Engineer: An arginine sits beside a hydrophobic patch on our target, a metal-sensitive transcriptional regulator from Actinomycetes.

The target sequence is: MTAPSVAGPAPGQRHEIVTRLHRAEGQVRGIAAMVEQDRSCIDVLTQLSAASSALRSVAVLLLEEHLRACVTDSPEHVPEATIEAVSEAISRLLHS

The starting 88-residue minibinder is: PPSRLRLLLEGAVDIVAEAFSRMRAVINRGGDPERIMDVADEKIRRLSKRLGFPRGFRERFTRGLRKELEKFAEEARREHEERERRRR

Structure prediction before any mutation:
Amino acid sequence: MTAPSVAGPAPGQRHEIVTRLHRAEGQVRGIAAMVEQDRSCIDVLTQLSAASSALRSVAVLLLEEHLRACVTDSPEHVPEATIEAVSEAISRLLHS
Amino acid sequence: PPSRLRLLLEGAVDIVAEAFSRMRAVINRGGDPERIMDVADEKIRRLSKRLGFPRGFRERFTRGLRKELEKFAEEARREHEERERRRR
């Protein structure tokens, strides 16, 4: 299985993606600390849900950047293979 | 402010996530997920229309996501049938 390439985001967009990934990294570290401190299961699951949502947000930014030129500029001329790749990526993000 | 493409992708992710969840529940009860897929199709069409995407794109995007819903349903149905066979 070949993952879509993320090579090529604009420098400003790459910075935003990396910044958001670092924020998610901090969230995960905080969750690990909560578990070590025997925080309640519900509190931990709530924070896991938040971290998952943050990562999903990053995935949308990656998809947007990958497709921006093809879809935004010429929606009627987007190749069918590109539509299929986007659809598969959304499905993969949500399930295996 | 987020682009219309970002809003489309965010909305589509939400619509498909809910559809997957509801489809799995129905299939696990031996039911038919077709209506859930039809509702998801309509939500995706409305979202893309609201965001100003042209009809040709809206139809192709909806169709692409419909294929993924159908793949999910087929896999979930196969797993359910296998589970029922082992129980018998």

Analyst: That is target Arg56, near Ile90 and Leu94. The binder meets this mostly helical site with its first and third helices. Every structure and outcome here is computed, not measured.

Engineer: How does Val13Ile/Arg24His/Phe57Ile/Arg60Phe affect the favourability of binding?

Analyst: It is predicted to go down. Binder Phe60 rests against target His77 and Ile83, but cannot make arginine's hydrogen bonds to the target backbone at Glu76 and Val78. That may be the cost, though binder residue 13 also loses target Arg56.

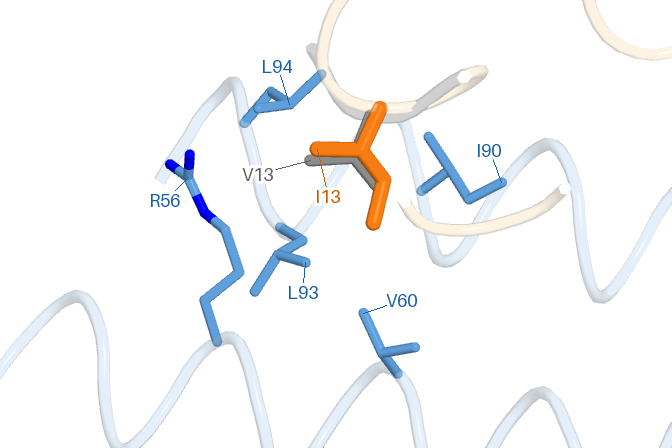
Val13Ile, with the old side chain gray, the new one orange, and target Arg56, Ile90 and Leu94 blue. Dashes in these pictures mark polar contacts in a single prediction; some don't hold up in repeat predictions, and the text doesn't count them.

Engineer: Does Ser3Asn/Val13Asp/Gly56Lys/Gly64Thr improve or worsen binding?

Analyst: It greatly worsens predicted binding, leaving no reliable placement. Binder Val13 lay against target Ile90 and Leu94, where burying an aspartate is probably expensive, even with Arg56 nearby.

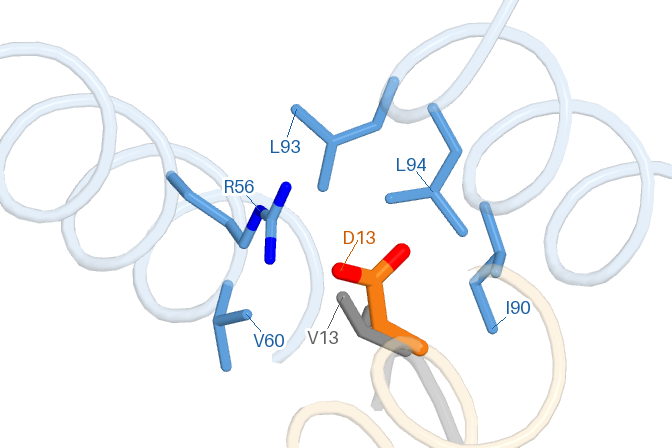
Val13Asp overlaid on the parent's pose, near target Arg56, Ile90 and Leu94.

Engineer: Does Arg6Glu/Ala17Ile make a better or worse binder?

Analyst: A far worse one, as modelled. Binder Arg6 leaned on target Leu61 and Glu64, which glutamate only grazes, perhaps through charge repulsion. Binder Ile17 reaches target Arg56, but the first helix loses packing elsewhere.

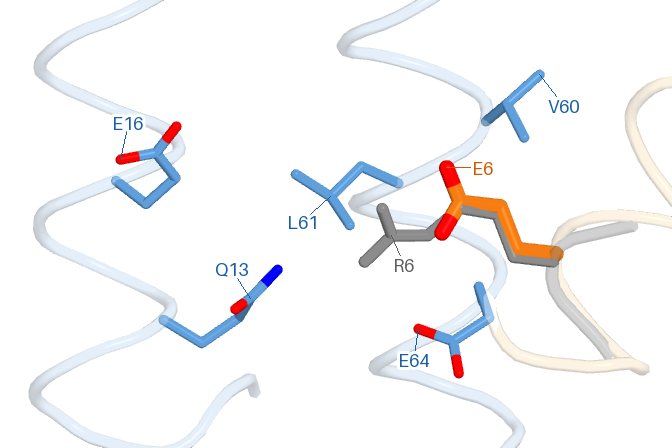
Arg6Glu beside target Val60, Leu61 and Glu64.

Engineer: Is the Ala17Leu/Arg24Phe/Leu65Lys/Lys67His version better than the parent sequence?

Analyst: No, it is predicted to be much poorer, with no trustworthy docking. Binder Leu65 covered target Ser87 and Ile90, and a charge may suit that partly nonpolar spot badly.

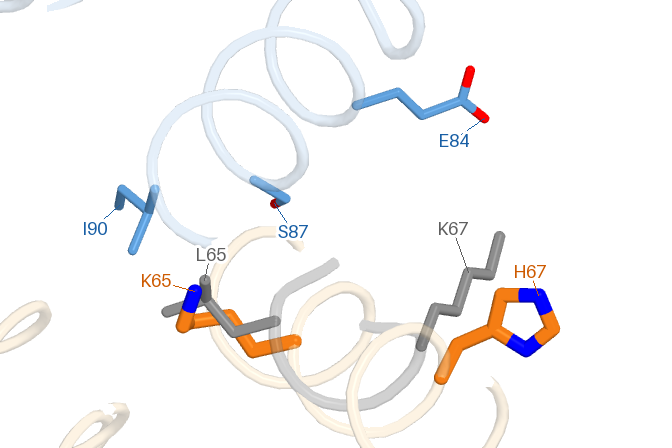
Leu65Lys/Lys67His overlaid on the parent's pose, near target Glu84, Ser87 and Ile90.

Engineer: What is the impact of Phe53Glu/Arg60Tyr/Lys67Glu/Phe72Arg?

Analyst: Strongly negative in the prediction, with the arrangement uncertain. The change removes binder Arg60's hydrogen bonds and puts acids near target Val71 and Glu84, any of which could contribute.

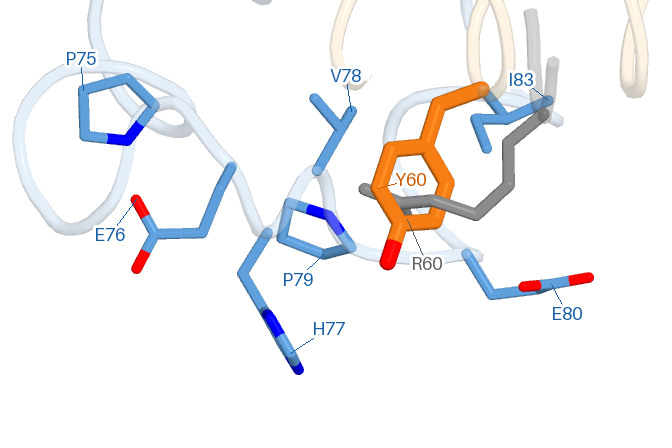
Arg60Tyr beside target Glu76, Val78 and Glu80.

Engineer: What happens to the favourability of binding with Arg6Ala/Leu9Ala?

Analyst: It is expected to fall sharply, and no dependable complex emerges. Binder Arg6 and Leu9 together covered target Leu61, Leu63 and Glu64. Alanines are probably too short to do so.

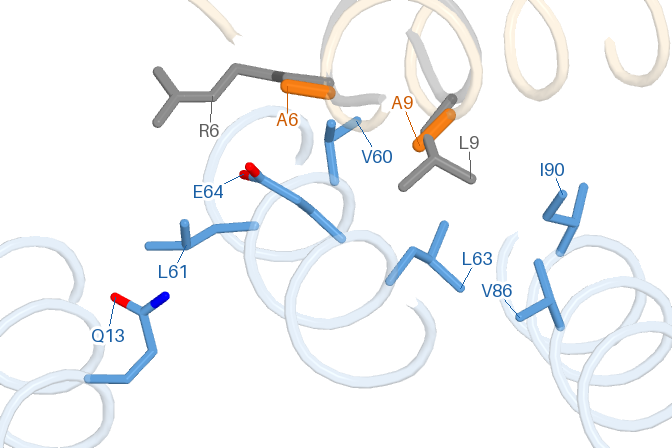
Arg6Ala/Leu9Ala beside target Leu61, Leu63 and Glu64.

Engineer: Does Glu10Gln/Arg60Ser help or hurt binding?

Analyst: Neither; the prediction looks neutral, so the parent sequence stays. Binder Ser60 trades the bonds to the target backbone for a hydrogen bond to Glu80 and contact with Ile83. That may offset looser packing at binder positions 10, 16 and 57.

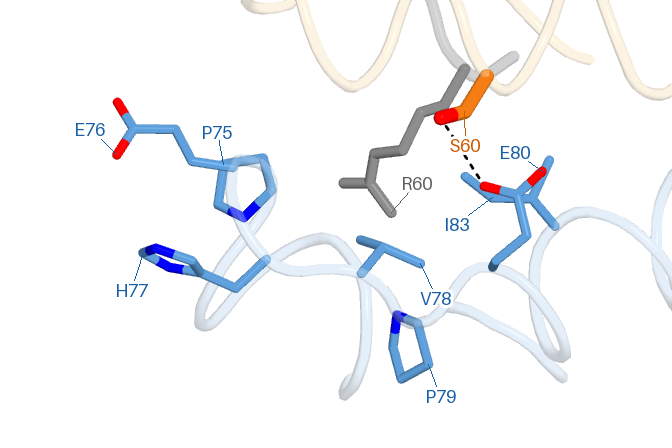
Arg60Ser beside target Val78, Glu80 and Ile83.

Engineer: Is the binder better or worse with Arg55Phe/Glu68Phe?

Analyst: Much worse, by prediction. Binder Phe68 still meets target Ser87 and Ser91 but loses glutamate's hydrogen bond to Ser91, while binder Phe55 finds no lasting partner. The serines probably prefer a polar neighbour.

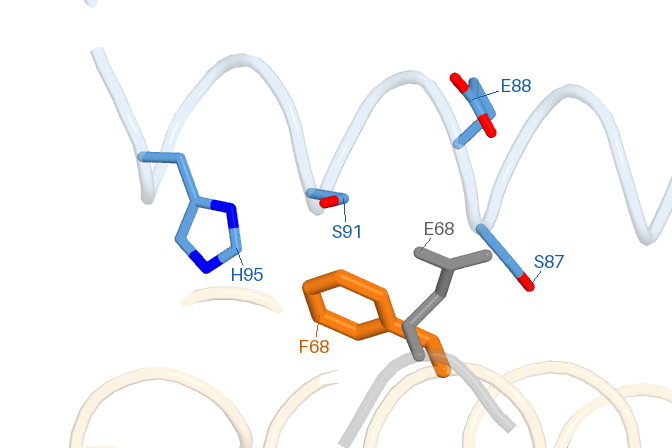
Glu68Phe beside target Ser87, Glu88 and Ser91.

Engineer: Does Ser3Gln/Leu5Gln/Phe57Leu/Phe61Ile beat the parent sequence?

Analyst: No, it is modelled as far poorer and cannot be placed reliably. Binder Leu5 and Phe57 both touched target Val71, so this step plausibly weakens a shared hydrophobic contact. It also replaces binder Ser3, which hydrogen-bonded to target Glu64.

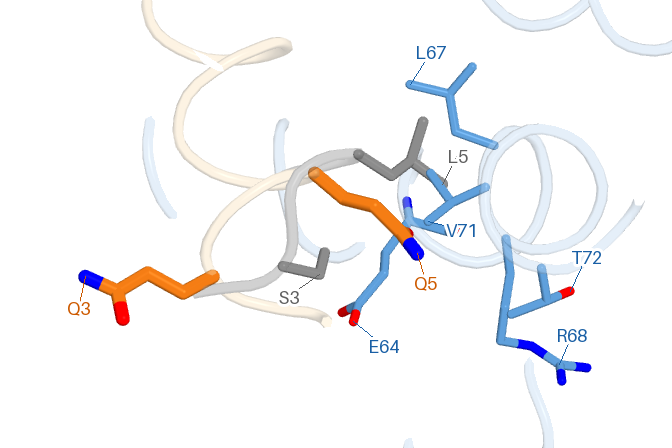
Ser3Gln/Leu5Gln beside target Glu64, Leu67 and Val71.

Engineer: How would you describe the impact of Glu10Ala/Val13Ile/Ala17Glu/Phe72Val?

Analyst: Positive, according to the prediction, and this becomes the parent sequence. Binder Ile13 keeps valine's contacts and, being larger, adds target Leu93. Binder Glu17 forms a salt bridge with target Arg56 while staying against Leu94. Binder Ala10 and Val72 still touch target Val60 and His95, respectively. The added packing and charge pairing may both help, but neither is isolated, and Val13Ile also appeared in the unfavourable first step.

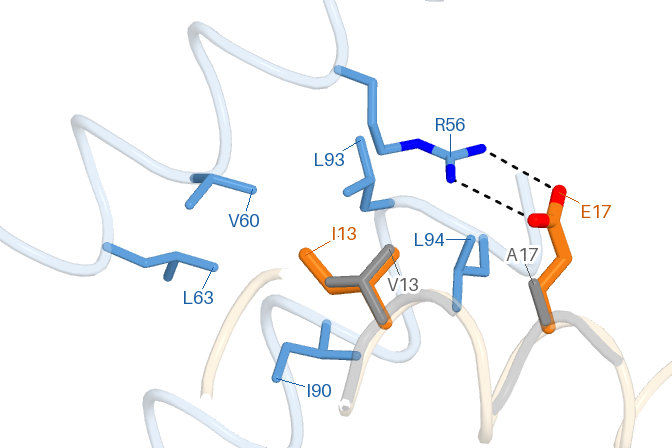
Val13Ile/Ala17Glu beside target Arg56, Ile90, Leu93 and Leu94.

Engineer: How does the favourability of binding respond to Glu17Arg/Leu65Tyr?

Analyst: It drops steeply in the prediction, with no credible placement. Binder Arg17 would face target Arg56 with a like charge instead of a salt bridge, and binder Tyr65 may crowd target Ile90.

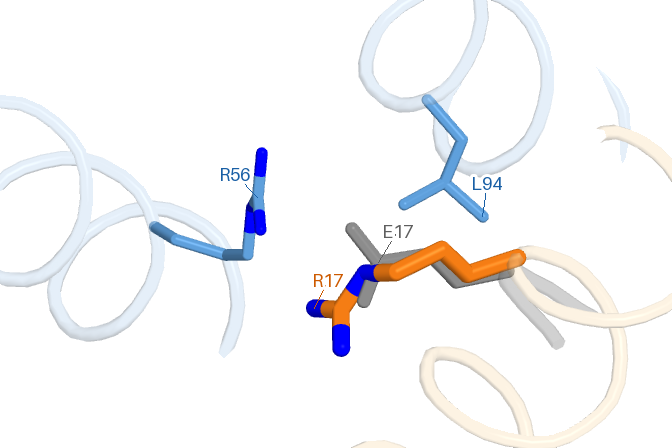
Glu17Arg beside target Arg56 and Leu94.

Engineer: Does Leu9Lys/Arg60Glu improve or worsen binding?

Analyst: It worsens modelled binding severely, leaving the geometry unresolved. Binder Lys9 would bring charge against target Leu63. Binder Glu60 cannot donate arginine's hydrogen bonds and may repel target Glu80, which forms a salt bridge with that arginine in the current parent.

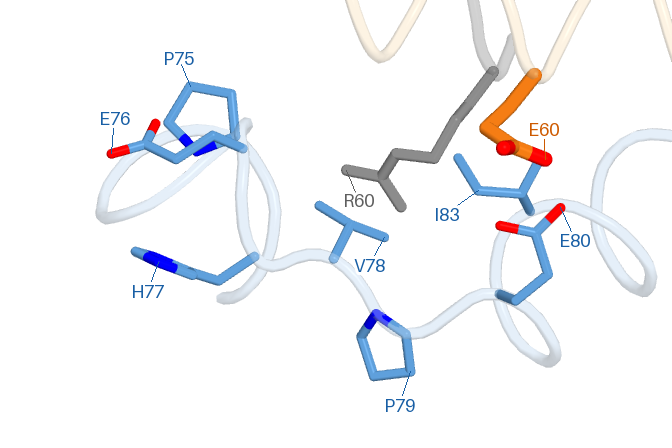
Arg60Glu overlaid on the parent's pose, near target Glu76, Val78 and Glu80.

Engineer: Does Val16Ile/Glu68Tyr give a better or worse binder?

Analyst: A worse one, as computed. Binder Ile16 touches target Leu94 as valine did, but binder Tyr68 loses the hydrogen bond to target Ser91 and contact with Ser87 and Glu88. As with phenylalanine, a ring seems a poor substitute here.

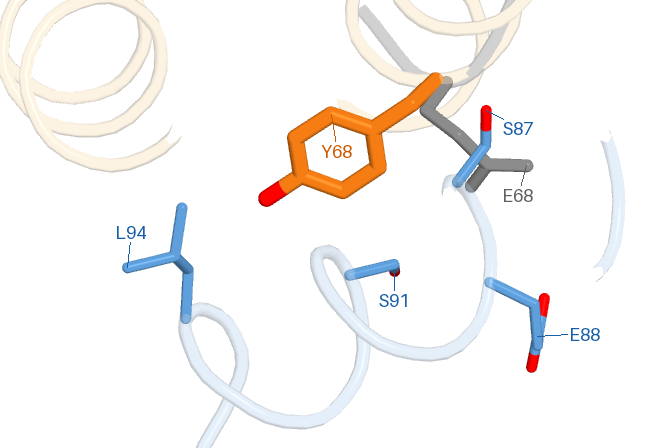
Glu68Tyr beside target Ser87, Glu88 and Ser91.

Engineer: Is the Arg6Gln/Arg60Gln version better than the parent sequence?

Analyst: Yes, it is the better predicted binder, and both changes carry forward. Binder Gln6 gives up salt bridges to target Glu16 and Glu64, but hydrogen-bonds to Glu64 and removes a positive charge near target Arg20. Binder Gln60 hydrogen-bonds to target Glu80 and the Val78 backbone, and nestles against His77 and Ile83. The backbones of binder Gly56 and Phe57 also gain bonds to target Glu76. Glutamine may fit these sites better while preserving hydrogen bonding, though the two contributions cannot be separated.

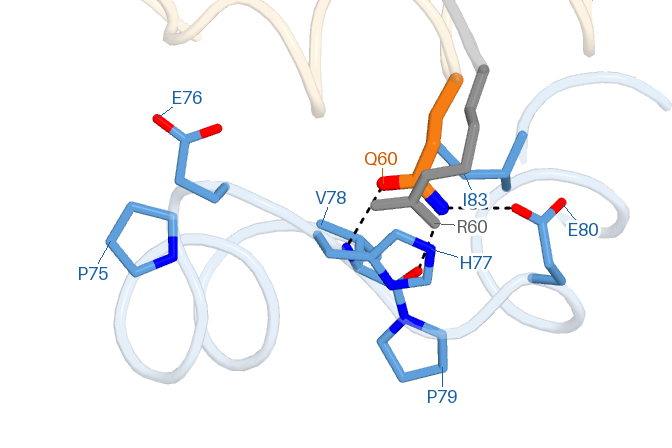
Arg60Gln beside target His77, Val78, Glu80 and Ile83.

Engineer: What impact does Pro54Trp/Phe61Met have?

Analyst: A strongly negative one is predicted, without a convincing complex. Binder Pro54 sat against target Pro75 and Glu76, and bulky tryptophan may disrupt that loop-to-loop fit. Binder Phe61 only brushed the target, so its contacts explain little.

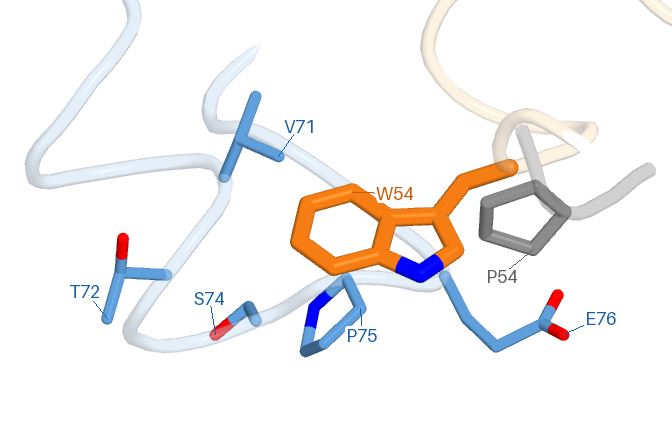
Pro54Trp beside target Val71, Pro75 and Glu76.

Engineer: How does Gln6Ser/Ile13Leu/Glu17Ser/Gly56Gln affect the favourability of binding?

Analyst: It is computed to fall a long way. Binder Ser6 loses the hydrogen bond to target Glu64, binder residues 13 and 17 both let go of target Arg56, and binder Phe57 loses its backbone bond to target Glu76. The serines probably lack the reach.

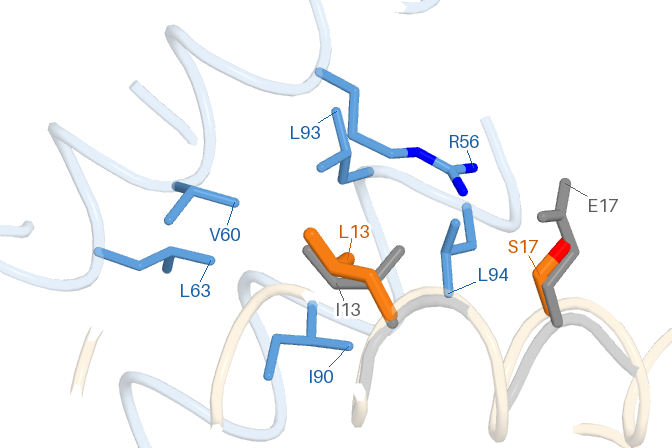
Ile13Leu/Glu17Ser beside target Arg56, Leu93 and Leu94.

Engineer: Which design comes out best overall?

Analyst: The one carrying Arg6Gln/Glu10Ala/Val13Ile/Ala17Glu/Arg60Gln/Phe72Val. It is predicted to be far better than the start, with a confidently modelled interface.

Its sequence is: PPSRLQLLLAGAIDIVEEAFSRMRAVINRGGDPERIMDVADEKIRRLSKRLGFPRGFREQFTRGLRKELEKVAEEARREHEERERRRR

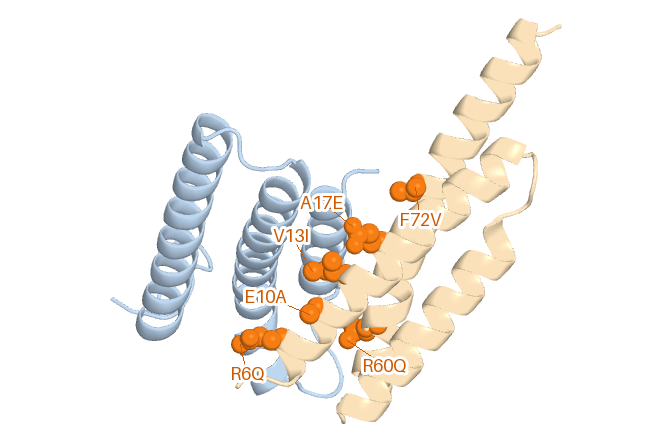
The final complex, with the target pale blue, the binder pale orange, and side chains that differ from the start as orange spheres.

Engineer: What does this target want from a binder?

Analyst: Since the changes came in groups, each position's preference is an inference. The predictions favour hydrophobic binder residues along the target's helices: Leu5 and Leu9 against target Leu67, Ile13 against target Ile90, Leu93 and Leu94, and Val16, Phe20 and Leu65 around that same patch. Beside it, they favour acids, with binder Asp14 and Glu17 both pairing with target Arg56.

They also favour hydrogen-bonding side chains: binder Ser3 and Gln6 for target Glu64, binder Gln60 for target Val78 and Glu80, and binder Glu68 for target Ser91. Binder Pro54, Gly56 and Phe57 hold the target's loop around Glu76.

On the binder, the predictions argue against charges at 9, 13 or 65, acids at 6 or 60, arginine at 17, very short side chains at 6, and aromatic rings at 54, 60 or 68.